The target is a YjgF-like protein, or possibly one domain of it, and the binder is a 65-residue minibinder that meets it with two helices.

Target sequence: MSTTVTTHSSLTPVTTENAPAAIGPYSQAVKAGDLVFLSGCIPLVPSTMRIIDGGIVEQTTQALANLKAVLEASGSDVGRVVKTTVFLKNMNDFVIVNGIYAEFFGDHKPARSAVEVARLPKDVLFEIECIASLRN

Starting binder: GLTQTQKNTIKEIKREIARQERTIERLEAAGKSGSKLTKEDKAKLAQSKRHLKILNRLLKEQLAQ

Structure prediction before any mutation:
């Protein structure tokens, strides 16, 4: 009957009100087997859907809080993050971002790529995505 | 000497320190002038103080290179 593509039963999308709502054709995260794949988190405040006031310090902090909220809604946590990808508008922000990132992960050191990009959604300064384990 | 990247990094850290200090000063002054800080303002003040601590540590590390 329908020719519309639907999500295969092997995948479980994740949704939470504690992180910015998905306002496009994507999920906040998708579970597949023992892993969860998170969409890139930008510094939107979940309750307002506006970019947090301030600069790179505030934006990094907010985006990491959003990542944590999606991880927890997925049944994972910060300590089970396997790999992060960090997107920076300006690589000159790396040391500051890295300091806040290090405090966020504590003693945990996920695999990581960090890159400078020409432009990020809503002209934000920072975006982060991750893959995390669902195993206990 | 210092490379241009190192100079840029130190400059950005110092700029962010100044921004956090101004935020802290503004919020502390508002609390003293009879205006009661909202829960949101109290959280922002605490967060700015935490950010300032991190930034001061990063500056010290960069200058020690």
């Amino acid at each position: 009957m329908s020719t519309t593509v639907t999500t295969h039963s092997s995948l479980t999308p994740v949704t939470t009100e504690n992180a910015p709502a998905a306002i496009g054709p994507y999920s906040q995260a998708v579970k597949a087997g023992d892993l969860v794949f998170l969409s890139g988190c930008i510094p939107l405040v979940p309750s307002t859907m506006r970019i947090i006031d301030g600069g790179i310090v505030e934006q990094t902090t907010q985006a990491l809080a959003n990542l944590k909220a999606v991880l927890e809604a997925s049944g994972s946590d910060v300590g089970r993050v396997v790999k992060t990808t960090v997107f920076l508008k300006n690589m000159n922000d790396f040391v500051i971002v890295n300091g806040i990132y290090a405090e966020f992960f504590g003693d945990h050191k996920p695999a990581r790529s960090a890159v400078e990009v020409a432009r990020l959604p809503k002209d934000v300064l920072f975006e982060i995505e991750c893959i995390a384990s669902l195993r206990n | 000497g210092l490379t241009q990247t190192q100079k840029n990094t130190i400059k950005e850290i110092k700029r962010e320190i100044a921004r956090q200090e101004r935020t802290i000063e503004r919020l502390e002054a508002a609390g003293k002038s009879g205006s009661k800080l909202t829960k949101e303002d109290k959280a922002k003040l605490a967060q700015s103080k935490r950010h300032l601590k991190i930034l001061n540590r990063l500056l010290k590390e960069q200058l020690a290179q």

The site centres on two helical stretches of the target, Ile56 to Glu58 and Asn92 to Ile100, with loops alongside. Its hydrophobic Ile56, Val57, Val95 and Ile96 lie among acidic residues, including Glu58, Asp93 and Glu103. Every structure and binding outcome here is a computer prediction, not a measurement.

Each round makes substitutions in the working design, the best binder so far, and is judged against it.

## Round 1: E16L + R50Q + L55Q

Glu16, on the binder's first helix, lies against the target's Ile56, Val57 and Ile96. On the second helix, Arg50 forms a salt bridge with target Glu103, and Leu55 contacts Val57 and Ile96.

The variant comes out far behind in the prediction, and the model cannot place it reliably. Polar glutamine probably suits Leu55's hydrophobic surroundings poorly, but any of the three substitutions could contribute.

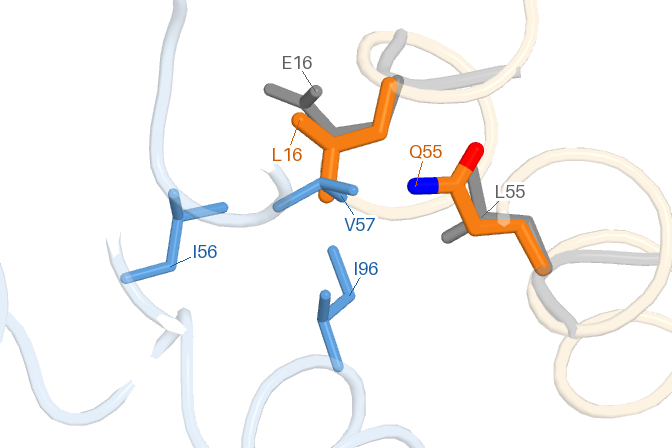
E16L and L55Q, laid onto the earlier design's pose near Ile56, Val57 and Ile96, with old side chains gray, new ones orange and target residues blue. Dashes in these pictures mark polar contacts in a single prediction; a bond that most other predictions lack is treated as absent in the text.

## Round 2: I54L

The binder's Ile54, on the second helix, rests against target Glu103.

Leucine comes out ahead in the prediction, and this becomes the working design. Leu54 keeps that contact and also reaches the target's Gly99 and Ile100, while binder Glu12 gains contact with Asn92. Branching one carbon farther from the backbone seems to let leucine cover more of the target helix.

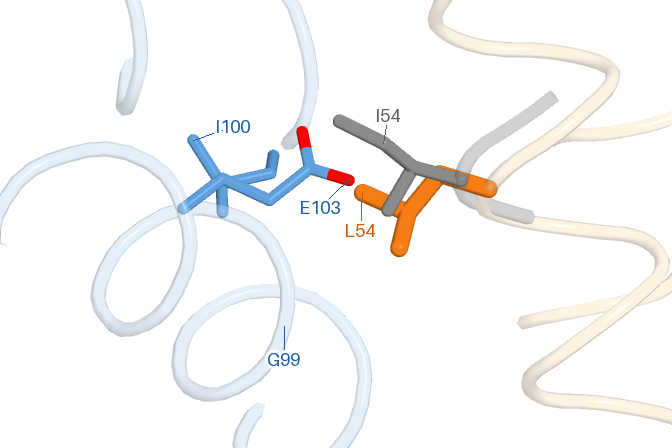
I54L beside the target's Gly99, Ile100 and Glu103.

## Round 3: E16W

Besides touching the target's Ile56, Val57 and Ile96, binder Glu16 sits near the similarly charged Glu58.

By the model, the tryptophan variant is far less likely to bind. Trp16 contacts target Gly55, Ile56 and Val57 but not Ile96, and binder Asn8 and Glu12 both leave Asn92. The bulky ring may shift the first helix, outweighing any relief from charge repulsion.

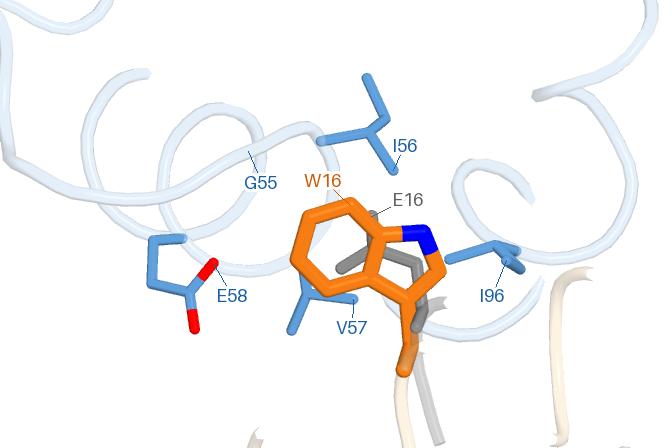
E16W among the target's Gly55, Ile56, Val57, Glu58 and Ile96.

## Round 4: I13H

Ile13, on the binder's first helix, leans on target Ile96.

The prediction puts histidine far behind. It still touches Ile96, but binder Thr9 trades its contact with Val95 for a hydrogen bond to Asn92, which Asn8 and Glu12 no longer touch. A flat, polar ring is probably a poor partner for this aliphatic surface.

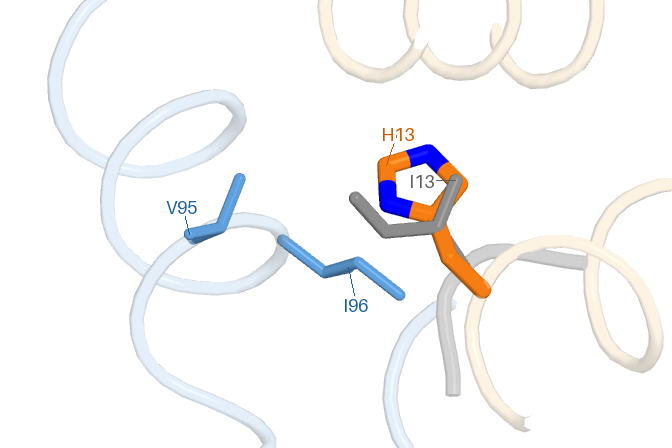
I13H next to the target's Val95 and Ile96.

## Round 5: N8L + E16R + K44I

The binder's Asn8 touches target Asn92, Glu16 spans Ile56, Val57 and Ile96, and Lys44 has no lasting contact.

This combination falls far behind in the prediction. Leu8 only grazes Asn92, Arg16 retains just Val57, and Ile44 stays clear of the target. Binder Glu12 and Leu58 also lose contacts, so the cost may be a general loosening. Arginine finds no salt bridge with target Glu58.

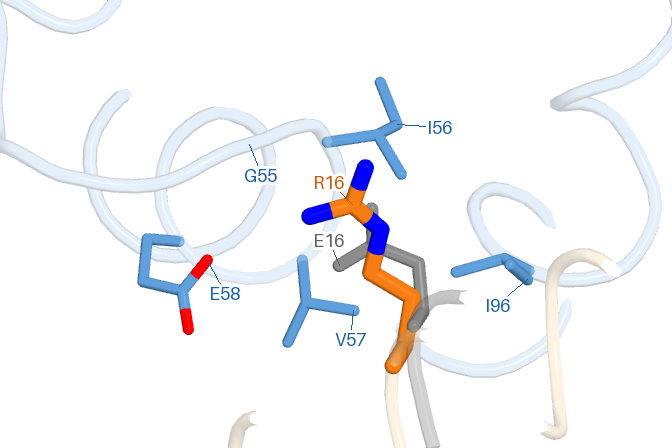
E16R near the target's Ile56, Val57, Glu58 and Ile96.

## Round 6: K44R

Lys44, on the binder's second helix, makes no consistent contact with the target.

The two designs come out about level in the prediction, so lysine stays. Arg44 finds no partner either, and exchanging similar charges outside the interface would be expected to matter little.

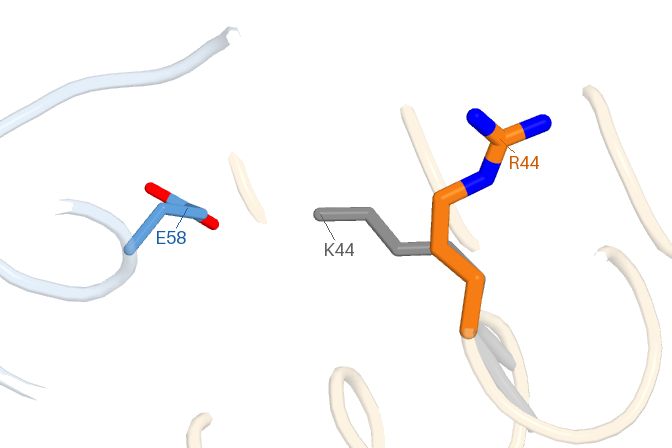
K44R, shown with the target's Glu58.

## Round 7: I13V + K44E + R57E

In the binder, Ile13 contacts target Ile96, Lys44 is free, and Arg57 forms a salt bridge with target Glu103.

Binding becomes far less likely, by the model. Val13 still meets Ile96, but neither new glutamate engages the target, and binder Glu12 loses Asn92. The smaller side chain, the broken bridge and extra negative charge near an acidic site are all plausible causes.

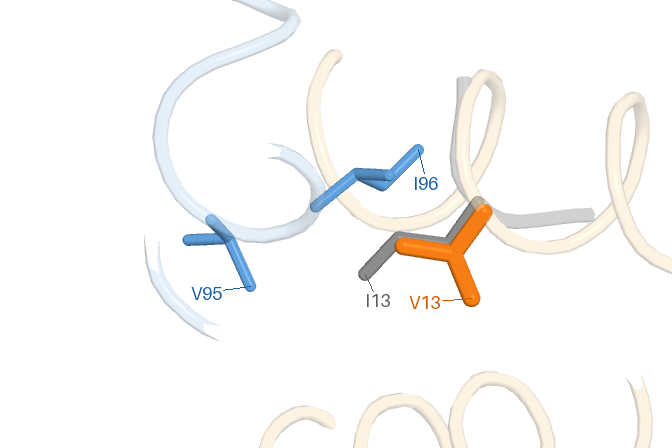
I13V beside the target's Val95 and Ile96.

## Round 8: Q20N

Gln20, on the binder's first helix, hydrogen-bonds to target Glu58.

Asparagine comes out behind in the prediction. It offers the same amide on a side chain one carbon shorter and scarcely reaches Glu58, which suggests that the bond depends on glutamine's length.

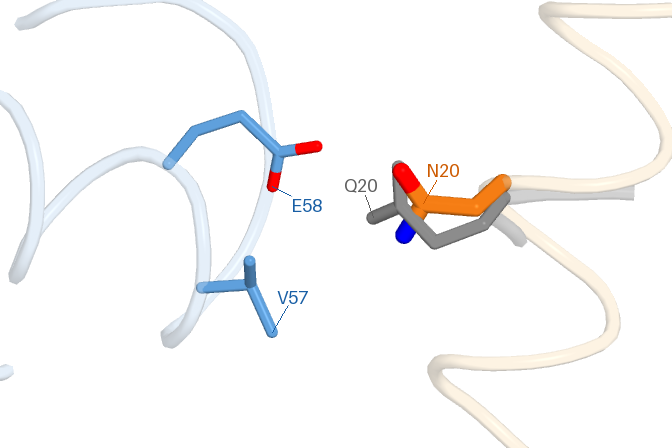
Q20N near the target's Val57 and Glu58.

## Round 9: E16V + Q47D + Q62E

The binder's Glu16 covers target Ile56, Val57 and Ile96, while Gln47 brushes Thr61 and Gln62 touches Val95.

The model rates this variant less likely to bind. Val16 keeps only Ile96, Asp47 has no stable contact, and Glu62 stays on Val95, while binder Glu12 now touches Asp93. Valine's short reach may be responsible, though the two added acids cannot be excluded.

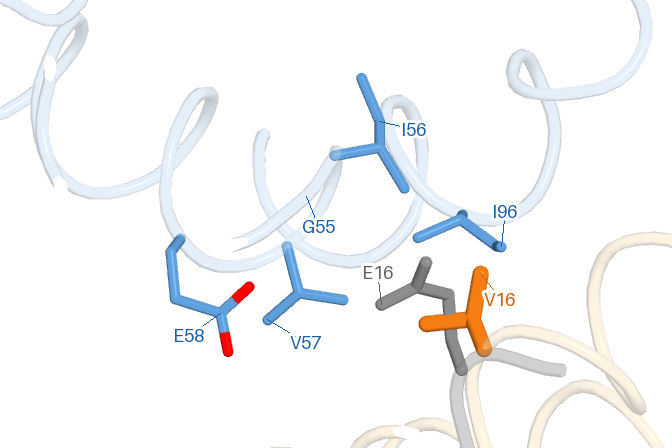
E16V facing the target's Ile56, Val57 and Ile96.

## Round 10: E12Q + R57E + Q62R

Binder Glu12 touches target Asn92, close to the acidic Asp93. The binder's Arg57 pairs with Glu103, and its Gln62 rests on Val95.

In the prediction, the trio comes out behind. Gln12 hydrogen-bonds to Asp93 and Arg62 keeps Val95, but the bridge to Glu103 disappears and binder Asn8 leaves Asn92. Those losses could mask a useful change at position 12.

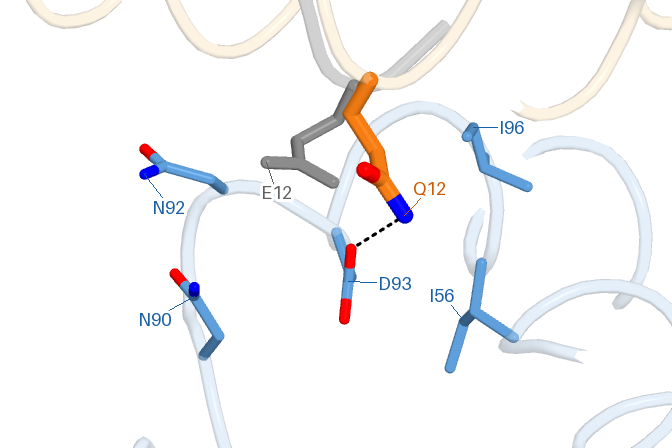
E12Q near the target's Asn92, Asp93 and Ile96.

## Round 11: L58I

Leu58, on the binder's second helix, sits against target Val95.

Isoleucine makes binding less likely, by the model. It only skims Val95 and Ile96. As at position 54, branching next to the backbone seems to give a poorer fit than leucine's shape.

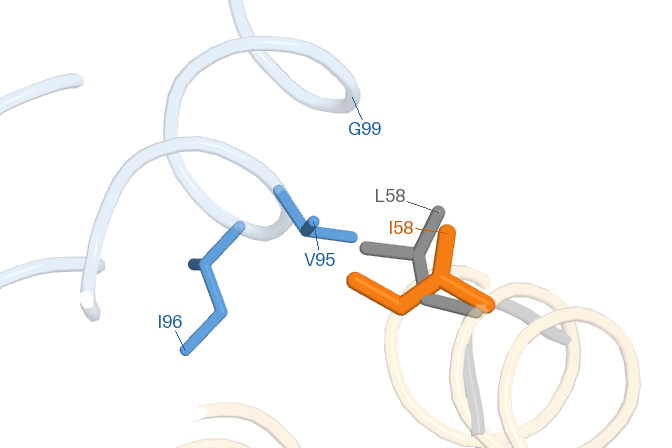
L58I beside the target's Val95, Ile96 and Gly99.

## Round 12: E12S + Q47A + L54Y

Binder Glu12 lies on target Asn92 near Asp93, Gln47 grazes Thr61, and Leu54 contacts Gly99, Ile100 and Glu103.

This variant comes out ahead in the prediction, and all three substitutions enter the working design. Ser12 hydrogen-bonds to Asp93 and the backbone of Asn92. Tyr54 lies over Gly99 and Ile100 and hydrogen-bonds to the backbone of Ile96 and Ile100, while Ala47 makes no lasting contact.

Elsewhere in the binder, Arg15 gains a salt bridge with Asp93, Arg19 reaches target Gly55, His51 moves its hydrogen bond from Thr61 to Glu58, and Glu16 leaves Val57. Removing an acid beside Asp93 and adding backbone bonds could both help, but no substitution can be credited alone.

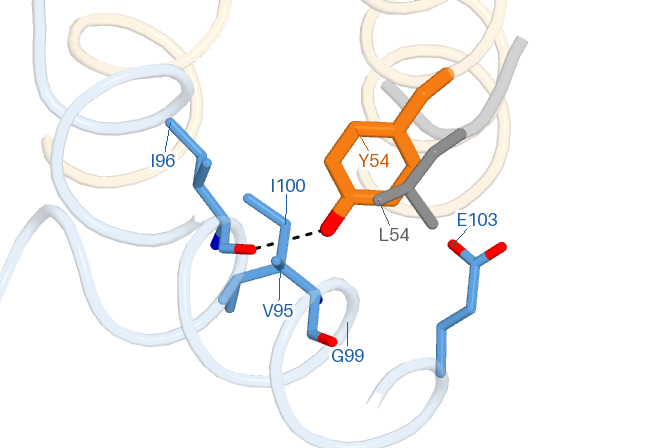
L54Y along the target's Ile96, Gly99, Ile100 and Glu103.

## Round 13: L55Q

The binder's Leu55 touches both Val57 and Ile96, linking the target's two helical stretches.

Glutamine lands far behind in the prediction. It keeps only Ile96, and binder His51 loses its hold on target Glu58. Made alone, this substitution points to a need for a hydrophobic side chain here and could explain much of round 1.

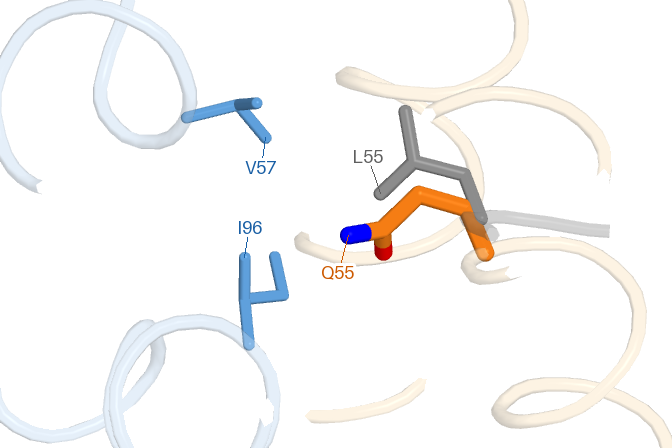
L55Q by the target's Val57 and Ile96.

## Round 14: N8D + I13A + L55N

Binder Asn8 meets target Asn92, while Ile13 and Leu55 converge on Ile96, with Leu55 also touching Val57.

The variant is far less likely to bind, by the model, which finds no dependable arrangement for it. Stripping hydrophobic cover from both helices is a likely cause, though contacts cannot confirm it.

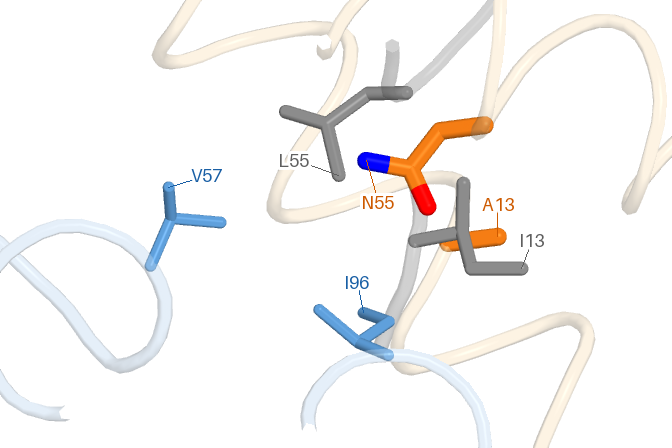
L55N and I13A, shown with the target's Val57 and Ile96.

## Round 15: E16K

Binder Glu16 now touches target Ile56 and remains near Glu58.

Lysine comes out far behind in the prediction, with no trustworthy placement on the target. The contacts offer no explanation, but evidently an opposite charge near Glu58 does not guarantee a gain.

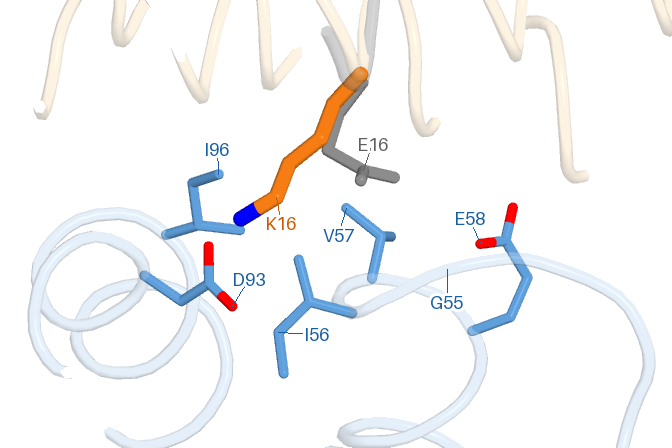
E16K, laid onto the earlier design's pose near the target's Ile56, Val57 and Glu58.

## Round 16: S12T + I13M + R19S

Binder Ser12 hydrogen-bonds to the target's Asn92 backbone and Asp93, Ile13 contacts Ile96, and Arg19 lies along Gly54 and Gly55.

The model places this set far behind. Thr12 loses both bonds, Met13 touches Val95 and Ile96, and Ser19 no longer reaches the loop. Threonine's extra methyl may misalign its hydroxyl, although the other substitutions could matter as much.

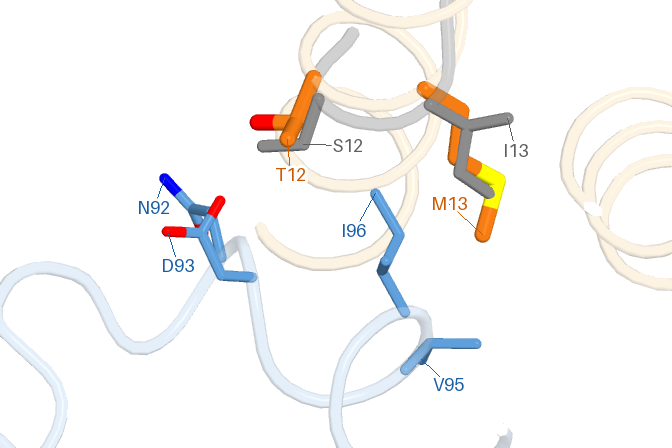
S12T and I13M near the target's Asn92, Asp93, Val95 and Ile96.

## Round 17: I13A + R15P + Q62L

The binder's Ile13 rests on target Ile96, Arg15 pairs with Asp93, and Gln62 now only brushes Val95.

Predicted binding drops far behind. Ala13 hardly reaches Ile96, Pro15 and Leu62 make no lasting contact, and binder Ser12 and Tyr54 each lose a backbone hydrogen bond. Proline removes the salt bridge and may also kink the helix.

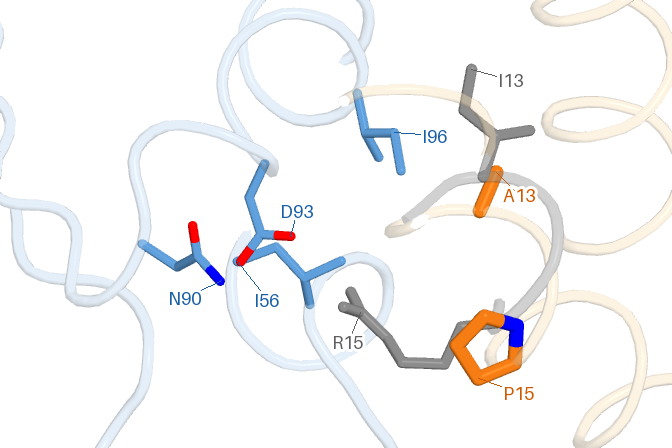
R15P and I13A near the target's Ile56, Asp93 and Ile96.

## Round 18: N8I + S12W + Q20R

Binder Asn8 touches target Asn92, Ser12 hydrogen-bonds to Asn92 and Asp93, and Gln20 hydrogen-bonds to Glu58.

By the model, this variant is far less likely to bind. Ile8 keeps Asn92, and Arg20 touches Val57 and forms a salt bridge with Glu58. Trp12 spreads over Asn90, Asn92 and Asp93 without serine's bonds, and binder Arg15 loses its bridge. Disrupting this polar cluster may outweigh the new charge pair.

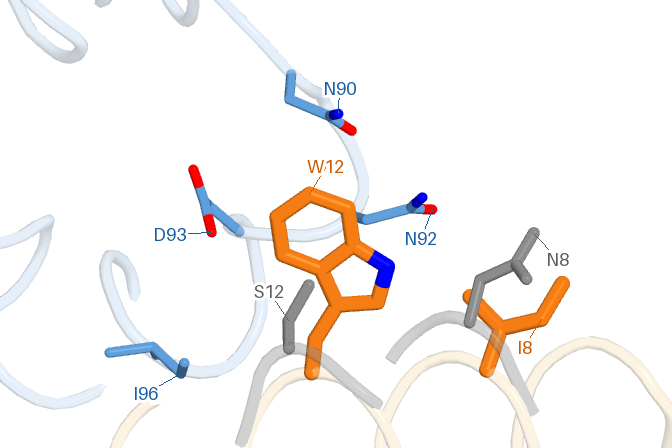
S12W and N8I beside the target's Asn90, Asn92 and Asp93.

## What the target wants

The best design comes from round 12 and carries E12S + Q47A + I54Y relative to the start. It comes out far ahead of the starting binder in the prediction, with a confidently modelled interface.

Final binder: GLTQTQKNTIKSIKREIARQERTIERLEAAGKSGSKLTKEDKAKLAASKRHLKYLNRLLKEQLAQ

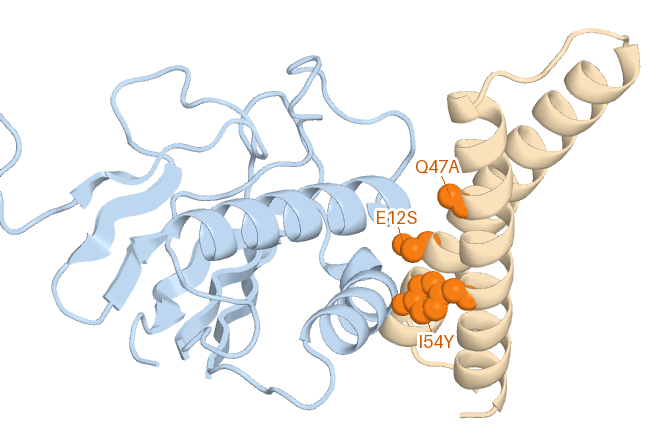
The final complex, with the target pale blue, the binder pale orange and side chains that differ from the start as orange spheres.

The predictions favor aliphatic side chains over the target's Val57, Val95 and Ile96, supplied by binder Ile13, Leu55 and Leu58. At binder position 54, they favor reaching target Gly99 and Ile100, as leucine and tyrosine do, with tyrosine adding backbone hydrogen bonds.

Around this core, the favored design uses polar groups of suitable length: a small Ser12 and a positive Arg15 for target Asp93, and Gln20 and His51 for target Glu58. It also keeps Glu16 despite the nearby acid, since every variant replacing it falls behind in the prediction.

The predictions argue against polar residues at binder positions 13 and 55, isoleucine at 58, a shorter amide at 20, and tryptophan or lysine at 16. Larger residues at 12, proline at 15 and an acid at 57 also look unfavorable, though they appear only in combinations.